The binder covered a patch of strands and flanking loops on a putative T6SS immunity periplasmic lipoprotein from Erwinia. All structures and effects described here were determined computationally, not by experiment.

Target sequence: MKKSLFLFMVMMLLSGCGLQDYPVFRYQGEVFVPDDNLVCIKSASNDMLTFYTISSTEDDHKTDLAVGRDIKKQYPDTCIRLVLTPGVEYTMLYILNGVKYRVVFDSNGTINRSP

Starting binder, a 94-residue minibinder: SDKEFLAETIYRFLGDDENEGNDEADANDAKVVLQMFLRRYADDADMLETLLEQIEALIKKYEKSPKGKELMIKALKQIAKEVRQRLKELKAKQ

A model of the two together, with the target as the first chain:
């Protein structure tokens, strides 16, 4: 009983750190924001963009703010026109050269790589 | 339509275009995308039923050739269970 209670208390202290494993998307994307109405996907020359969707924390990601379906756009034509609101976090899923990416960014072009 | 977009996103992000030999990474990517849709449609039973239908189709597809897909199948079944639970909660509120 006393050793069991000690082990239980130690286990509770260890779990008190509260760190959870979040699923992290394998390929983190990269964008830049040249002004507050444009987000551009960083890519190599002739990379082919075929799909994207953008949502934001403004409505808890409930709607798509910009969508590209069945597109064939090559660098440098991989910029998406979207008015970016300060204090709002944007998430983009995109497919570039058949590779799937997820990027989180803000109106200043700061990329959030935290899980 | 929203249903067509959901189906296309699932097909493109979760379908046959997986990375070779990395079932854990594929399963993890699938969880990220599917949990995003579950959150997005949390109050929309019709879209959750569509989401569930798409997940179940993927499970059946992968179960036909399950080698190297064990973690993906497990992940899909876990998310399907969560969608079913949310659908129950929505129907109980009527």
């Amino acid at each position: 009983m006393k050793k069991s209670l000690f082990l239980f208390m130690v286990m509770m202290l260890l779990s008190g750190c509260g760190l959870q494993d979040y699923p992290v998307f394998r390929y983190q994307g990269e964008v830049f924001v040249p002004d507050d109405n444009l987000v551009c996907i960083k890519s190599a020359s002739n990379d082919m963009l075929t799909f994207y969707t953008i949502s934001s924390t403004e409505d808890d990601h409930k709607t798509d703010l910009a969508v590209g379906r069945d597109i064939k756009k090559q660098y440098p034509d991989t910029c998406i026109r979207l008015v970016l609101t300060p204090g709002v976090e944007y998430t983009m899923l995109y497919i570039l050269n058949g590779v799937k990416y997820r990027v989180v960014f803000d109106s200043n072009g700061t990329i959030n790589r935290s899980p | 339509s929203d249903k067509e977009f959901l189906a296309e996103t699932i097909y493109r992000f979760l379908g046959d275009d997986e990375n070779e030999g990395n079932d854990e990474a594929d399963a993890n990517d699938a969880k990220v995308v599917l949990q995003m849709f579950l959150r997005r449609y949390a109050d929309d039973a019709d879209m959750l039923e569509t989401l569930l239908e798409q997940i179940e189709a993927l499970i059946k597809k992968y179960e036909k050739s399950p080698k190297g897909k064990e973690l993906m199948i497990k992940a899909l079944k876990q998310i399907a269970k969560e969608v079913r639970q949310r659908l129950k909660e929505l129907k109980a509120k009527q």

Binder helix 1 lay over the target's strand residues, including Phe51, Val67 and Ile95. Helix 2 ran from the target loop bearing Pro23, Phe25 and Arg26 to the loop spanning His61 to Asp64. Each mutant was made from, and compared with, the best design so far, termed the template.

The first mutant was A25I+D29N, in helix 2. Binder Ala25 had rested against target Arg26, while Asp29 had paired with that arginine's charge, hydrogen-bonded to its backbone and touched Phe25. With these substitutions, the binder was predicted to bind worse. No reliable pose emerged. Lost charge pairing or crowding by isoleucine could have been responsible.

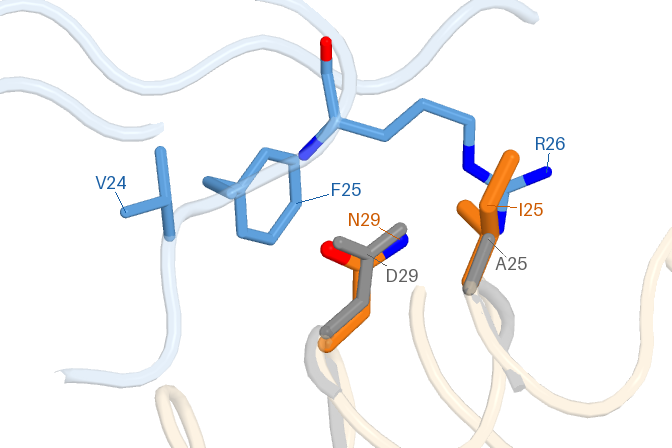
A25I+D29N laid onto the template's pose near target Val24, Phe25 and Arg26, with old side chains gray, new ones orange and target residues blue. Each close-up shows one of several predicted models, with close polar atoms joined by dashes; the description keeps to bonds found in a majority of the models.

A25Y changed only the alanine beside target Arg26. The predicted consequence was weakened binding. The mutant could not be placed with confidence, suggesting that this position had little room for a bulky side chain.

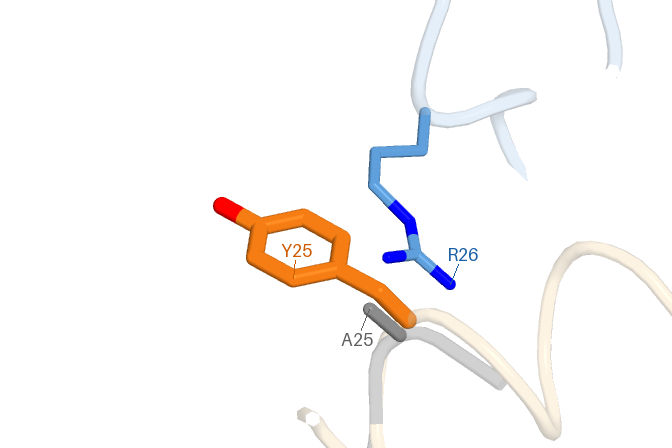
A25Y beside target Arg26.

In R12M+D26F, helix 1 residue Arg12 had lain against target Phe51 and Ile95 and formed a salt bridge with Asp70, while helix 2 residue Asp26 had paired with target Arg26. The pair was predicted to reduce binding. No dependable pose was found. Both substitutions removed a charge, and their effects could not be separated.

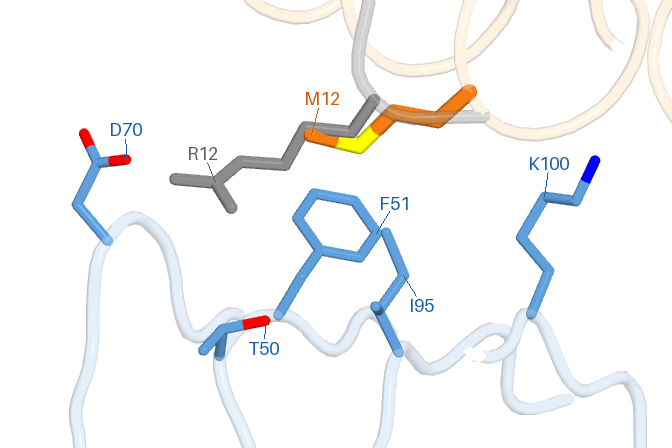
R12M near target Phe51, Asp70 and Ile95.

E82R reversed a charge in helix 4, where the glutamate had made no lasting target contact. The modelled complex formed more readily, and the mutant became the template. Arg82 also stayed clear of the target, but binder Lys31 gained a salt bridge with target Asp21. Any benefit was presumably indirect, and the contacts did not establish its cause.

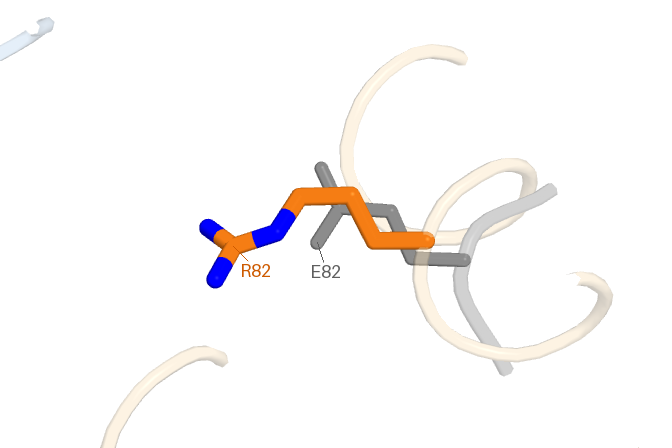
E82R, with no target residue close enough to be drawn.

R40K altered a helix 2 arginine that had hydrogen-bonded to the backbone of target His61 and Lys62, rested on Lys62 and formed a salt bridge with Asp64. The computed verdict was an impaired binder. Lysine kept these interactions, and binder Gln35 gained contact with target Pro23, so the contacts did not explain the decline. Arginine's broad guanidinium group may have fitted the loop better than a single amine.

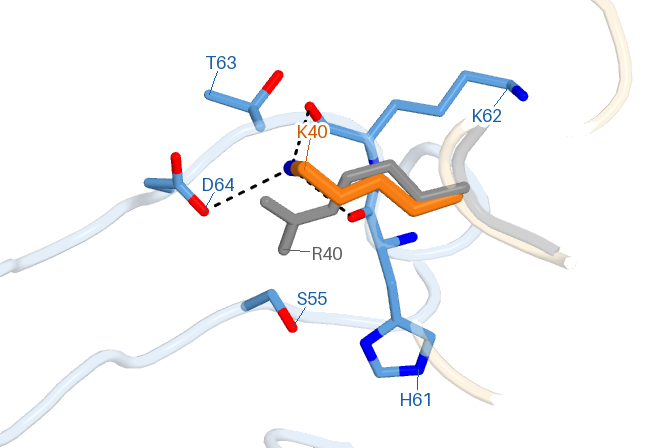
R40K near target His61, Lys62 and Asp64.

R12L replaced the arginine that had touched target Phe51 and Ile95 and paired with Asp70. Binding was expected to be stronger than the template's, and the substitution was carried forward. Leu12 retained the Phe51 and Ile95 contacts without the salt bridge. A compact hydrophobic side chain probably suited these nonpolar neighbours better. This also cast suspicion on D26F in the earlier pair, although methionine was never tested alone.

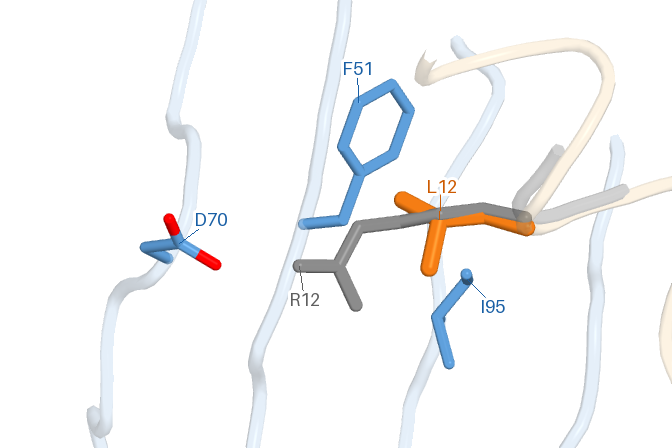
R12L near target Phe51, Asp70 and Ile95.

F13L+R40G combined changes in helices 1 and 2. Binder Phe13 had nestled among target Phe25, Phe51, Leu93, Ile95 and Lys100, with a backbone hydrogen bond to Lys100, and Arg40 had held the His61 loop. The mutant was predicted to bind far worse. It had no credible pose. Shrinking both side chains plausibly loosened two separate anchors, in unknown proportions.

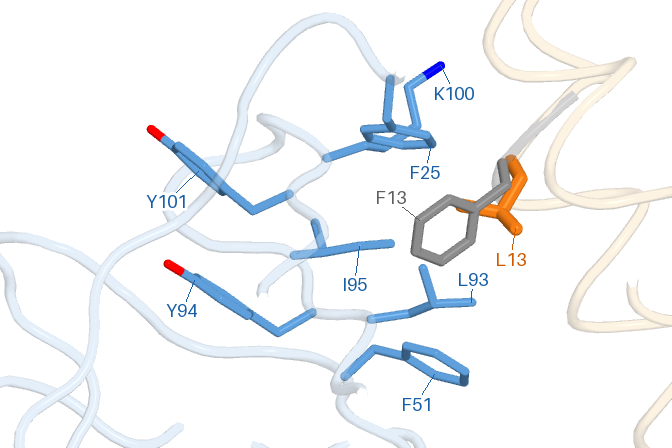
F13L laid onto the template's pose near target Phe25, Phe51, Leu93, Ile95 and Lys100.

K31Y replaced the helix 2 lysine that had touched target Pro23 and paired with Asp21. The computed consequence was greatly weakened binding. Tyr31 still met Pro23, and binder Val32 gained contact with target Val24, but the salt bridge was gone. A flexible, positive side chain apparently suited the vicinity of Asp21 better than a neutral ring.

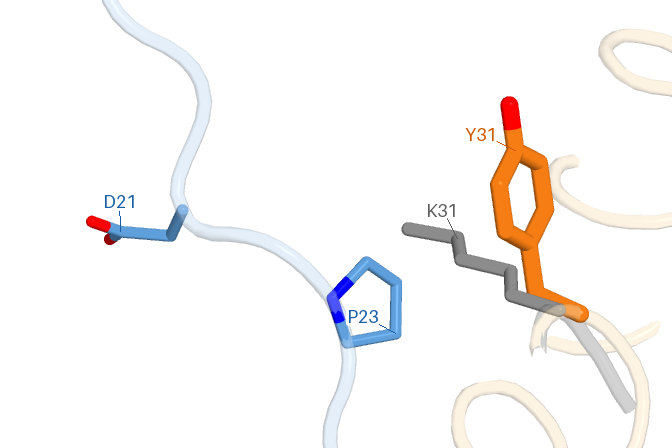
K31Y near target Asp21 and Pro23.

R40N substituted a short amide for the arginine that had engaged target His61, Lys62 and Asp64. It was predicted to reduce binding sharply. The binder adopted a different pose, with Asn40 against target Arg69. Asparagine probably lacked both the reach and the charge to hold the original loop.

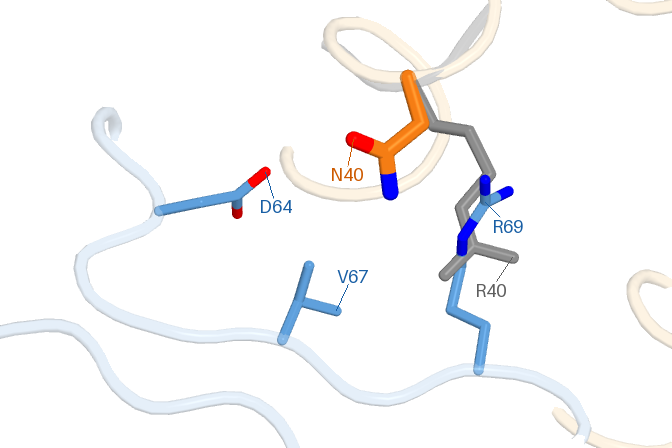
R40N near target Asp64, Val67 and Arg69, with the old binder laid onto the new pose.

F13K changed the helix 1 ring that had sat among target Phe25, Phe51, Leu93, Ile95 and Lys100. The modelled complex formed far less readily. No trustworthy pose was obtained. Lysine would have given up aromatic packing and brought a positive charge into a largely nonpolar site next to Lys100, either of which could have been costly.

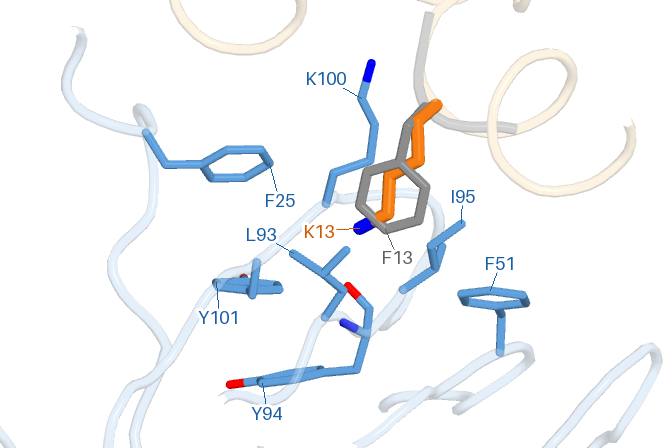
F13K laid onto the template's pose near target Phe25, Phe51, Leu93, Ile95 and Lys100.

In D16K+V33L, binder loop residue Asp16 had lacked a stable target contact, and helix 2 residue Val33 had only grazed target Phe25. The computed verdict was an improved binder, which became the template. Lys16 likewise had no persistent partner, whereas Leu33 reached target Leu93. The longer side chain may have extended the hydrophobic packing, but neither substitution was tested separately.

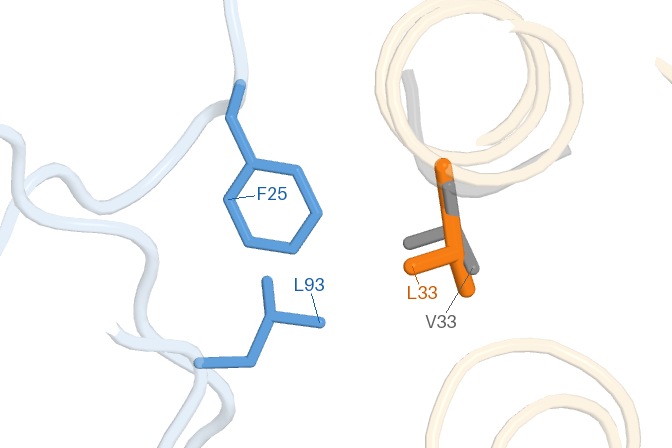
V33L near target Phe25 and Leu93.

F5W+F13V changed both phenylalanines of helix 1. Phe5 had contacted target Phe51, Thr53, Asp64, Val67 and Arg69, and Phe13 had occupied the hydrophobic site around target Leu93 and Ile95. Binding was expected to be much weaker than the template's. The pose was left unresolved. Valine may have underfilled one site, tryptophan may have crowded the other, or both.

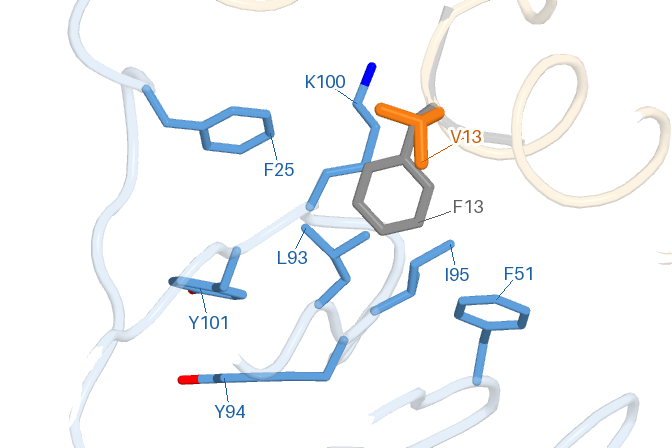
F13V laid onto the template's pose near target Phe25, Phe51, Leu93, Ile95 and Lys100.

R39K altered a helix 2 residue that had formed a backbone hydrogen bond with target Lys62. The mutant was predicted to bind about the same, and the template was retained. Lys39 only brushed Lys62, while binder Glu20 gained a hydrogen bond to target Tyr27. Either the original bond mattered little or the new one compensated.

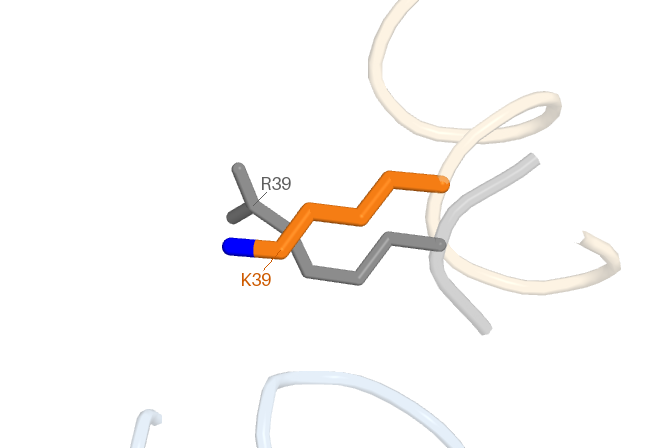
R39K, with no target residue close enough to be drawn.

R40Q placed a neutral amide where arginine had bonded to the target's His61 and Lys62 backbone and paired with Asp64. The predicted consequence was severely weakened binding. Gln40 touched His61 and kept the hydrogen bond to its backbone, but lost Lys62 and Asp64. Together with the milder decline for lysine, this suggested that positive charge mattered here and that arginine supplied it best.

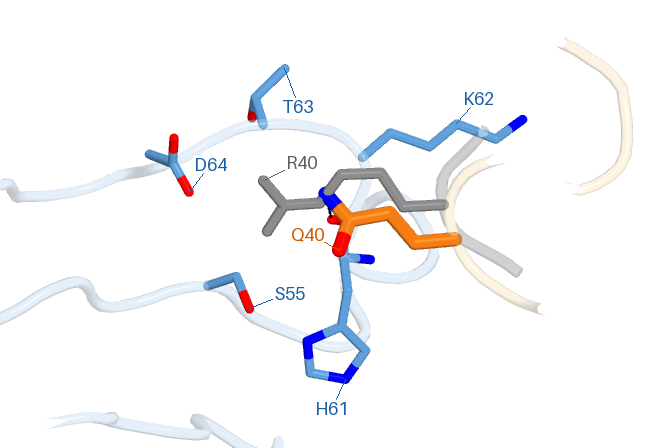
R40Q near target His61, Lys62 and Asp64.

E8T replaced the helix 1 glutamate that had formed a salt bridge with target Arg69. It was predicted to reduce binding greatly. Thr8 touched Arg69 without pairing with its charge. Binder Leu33 also lost target Leu93, and Arg40 lost its backbone hydrogen bond with Lys62, so the salt bridge may have helped seat the whole binder.

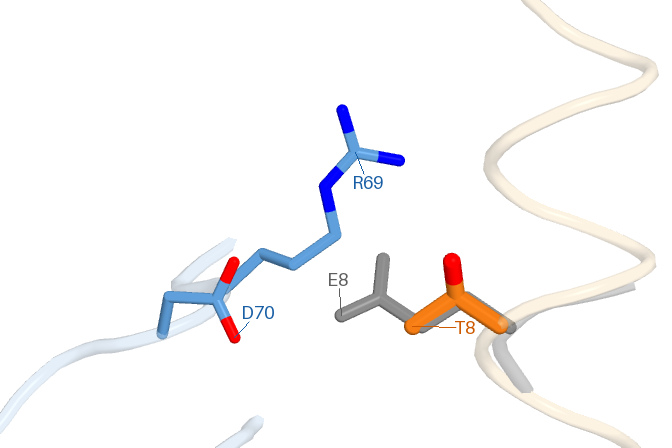
E8T near target Arg69 and Asp70.

F5W alone enlarged the ring that had lain against target Phe51, Thr53, Asp64, Val67 and Arg69. The modelled complex formed much less readily. Trp5 kept Thr53, Asp64 and Arg69 but lost Phe51 and Val67, and a new salt bridge between binder Asp17 and target Lys100 did not make up the difference. The indole probably fitted the nonpolar part of the site poorly. F5W could therefore have accounted for the earlier F5W+F13V result, leaving valine's effect unknown.

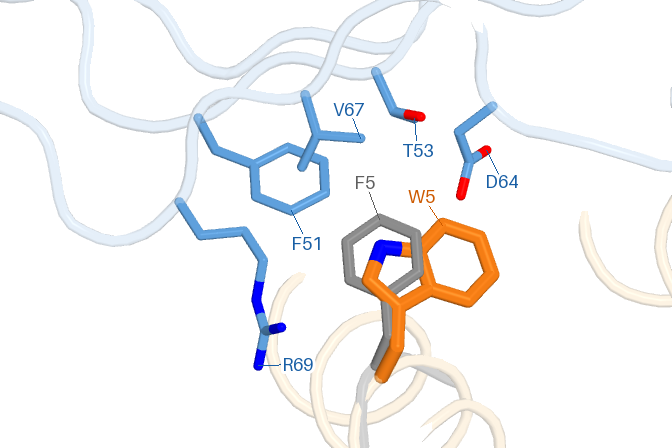
F5W near target Phe51, Thr53, Asp64, Val67 and Arg69.

The best design carried R12L+D16K+V33L+E82R. It was predicted to bind far better than the starting binder, with a confidently modelled interface.

Final sequence: SDKEFLAETIYLFLGKDENEGNDEADANDAKVLLQMFLRRYADDADMLETLLEQIEALIKKYEKSPKGKELMIKALKQIAKRVRQRLKELKAKQ

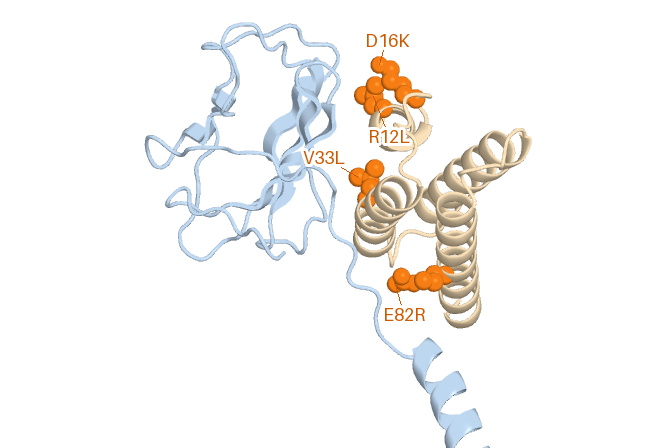
The final complex, with the target pale blue, the binder pale orange and side chains differing from the start shown as orange spheres.

Overall, the predictions favored a hydrophobic centre on the target's Phe25, Phe51, Leu93 and Ile95. The binder served it best with phenylalanine at positions 5 and 13 and leucine at 12, with leucine at 33 a possible further help. Around this centre, they favored complementary charges: binder Glu8 opposite target Arg69, Arg40 against the backbone and Asp64 of the His61 loop, and Lys31 near Asp21, although that last salt bridge was absent from the final model. Near target Arg26, they favored a small binder residue at 25 and, less certainly, aspartates at 26 and 29. Position 39 accepted either arginine or lysine. The changes to avoid, by these predictions, were larger side chains at 5 or 25, lysine at 13, neutral replacements at 8 or 31, and any departure from arginine at 40.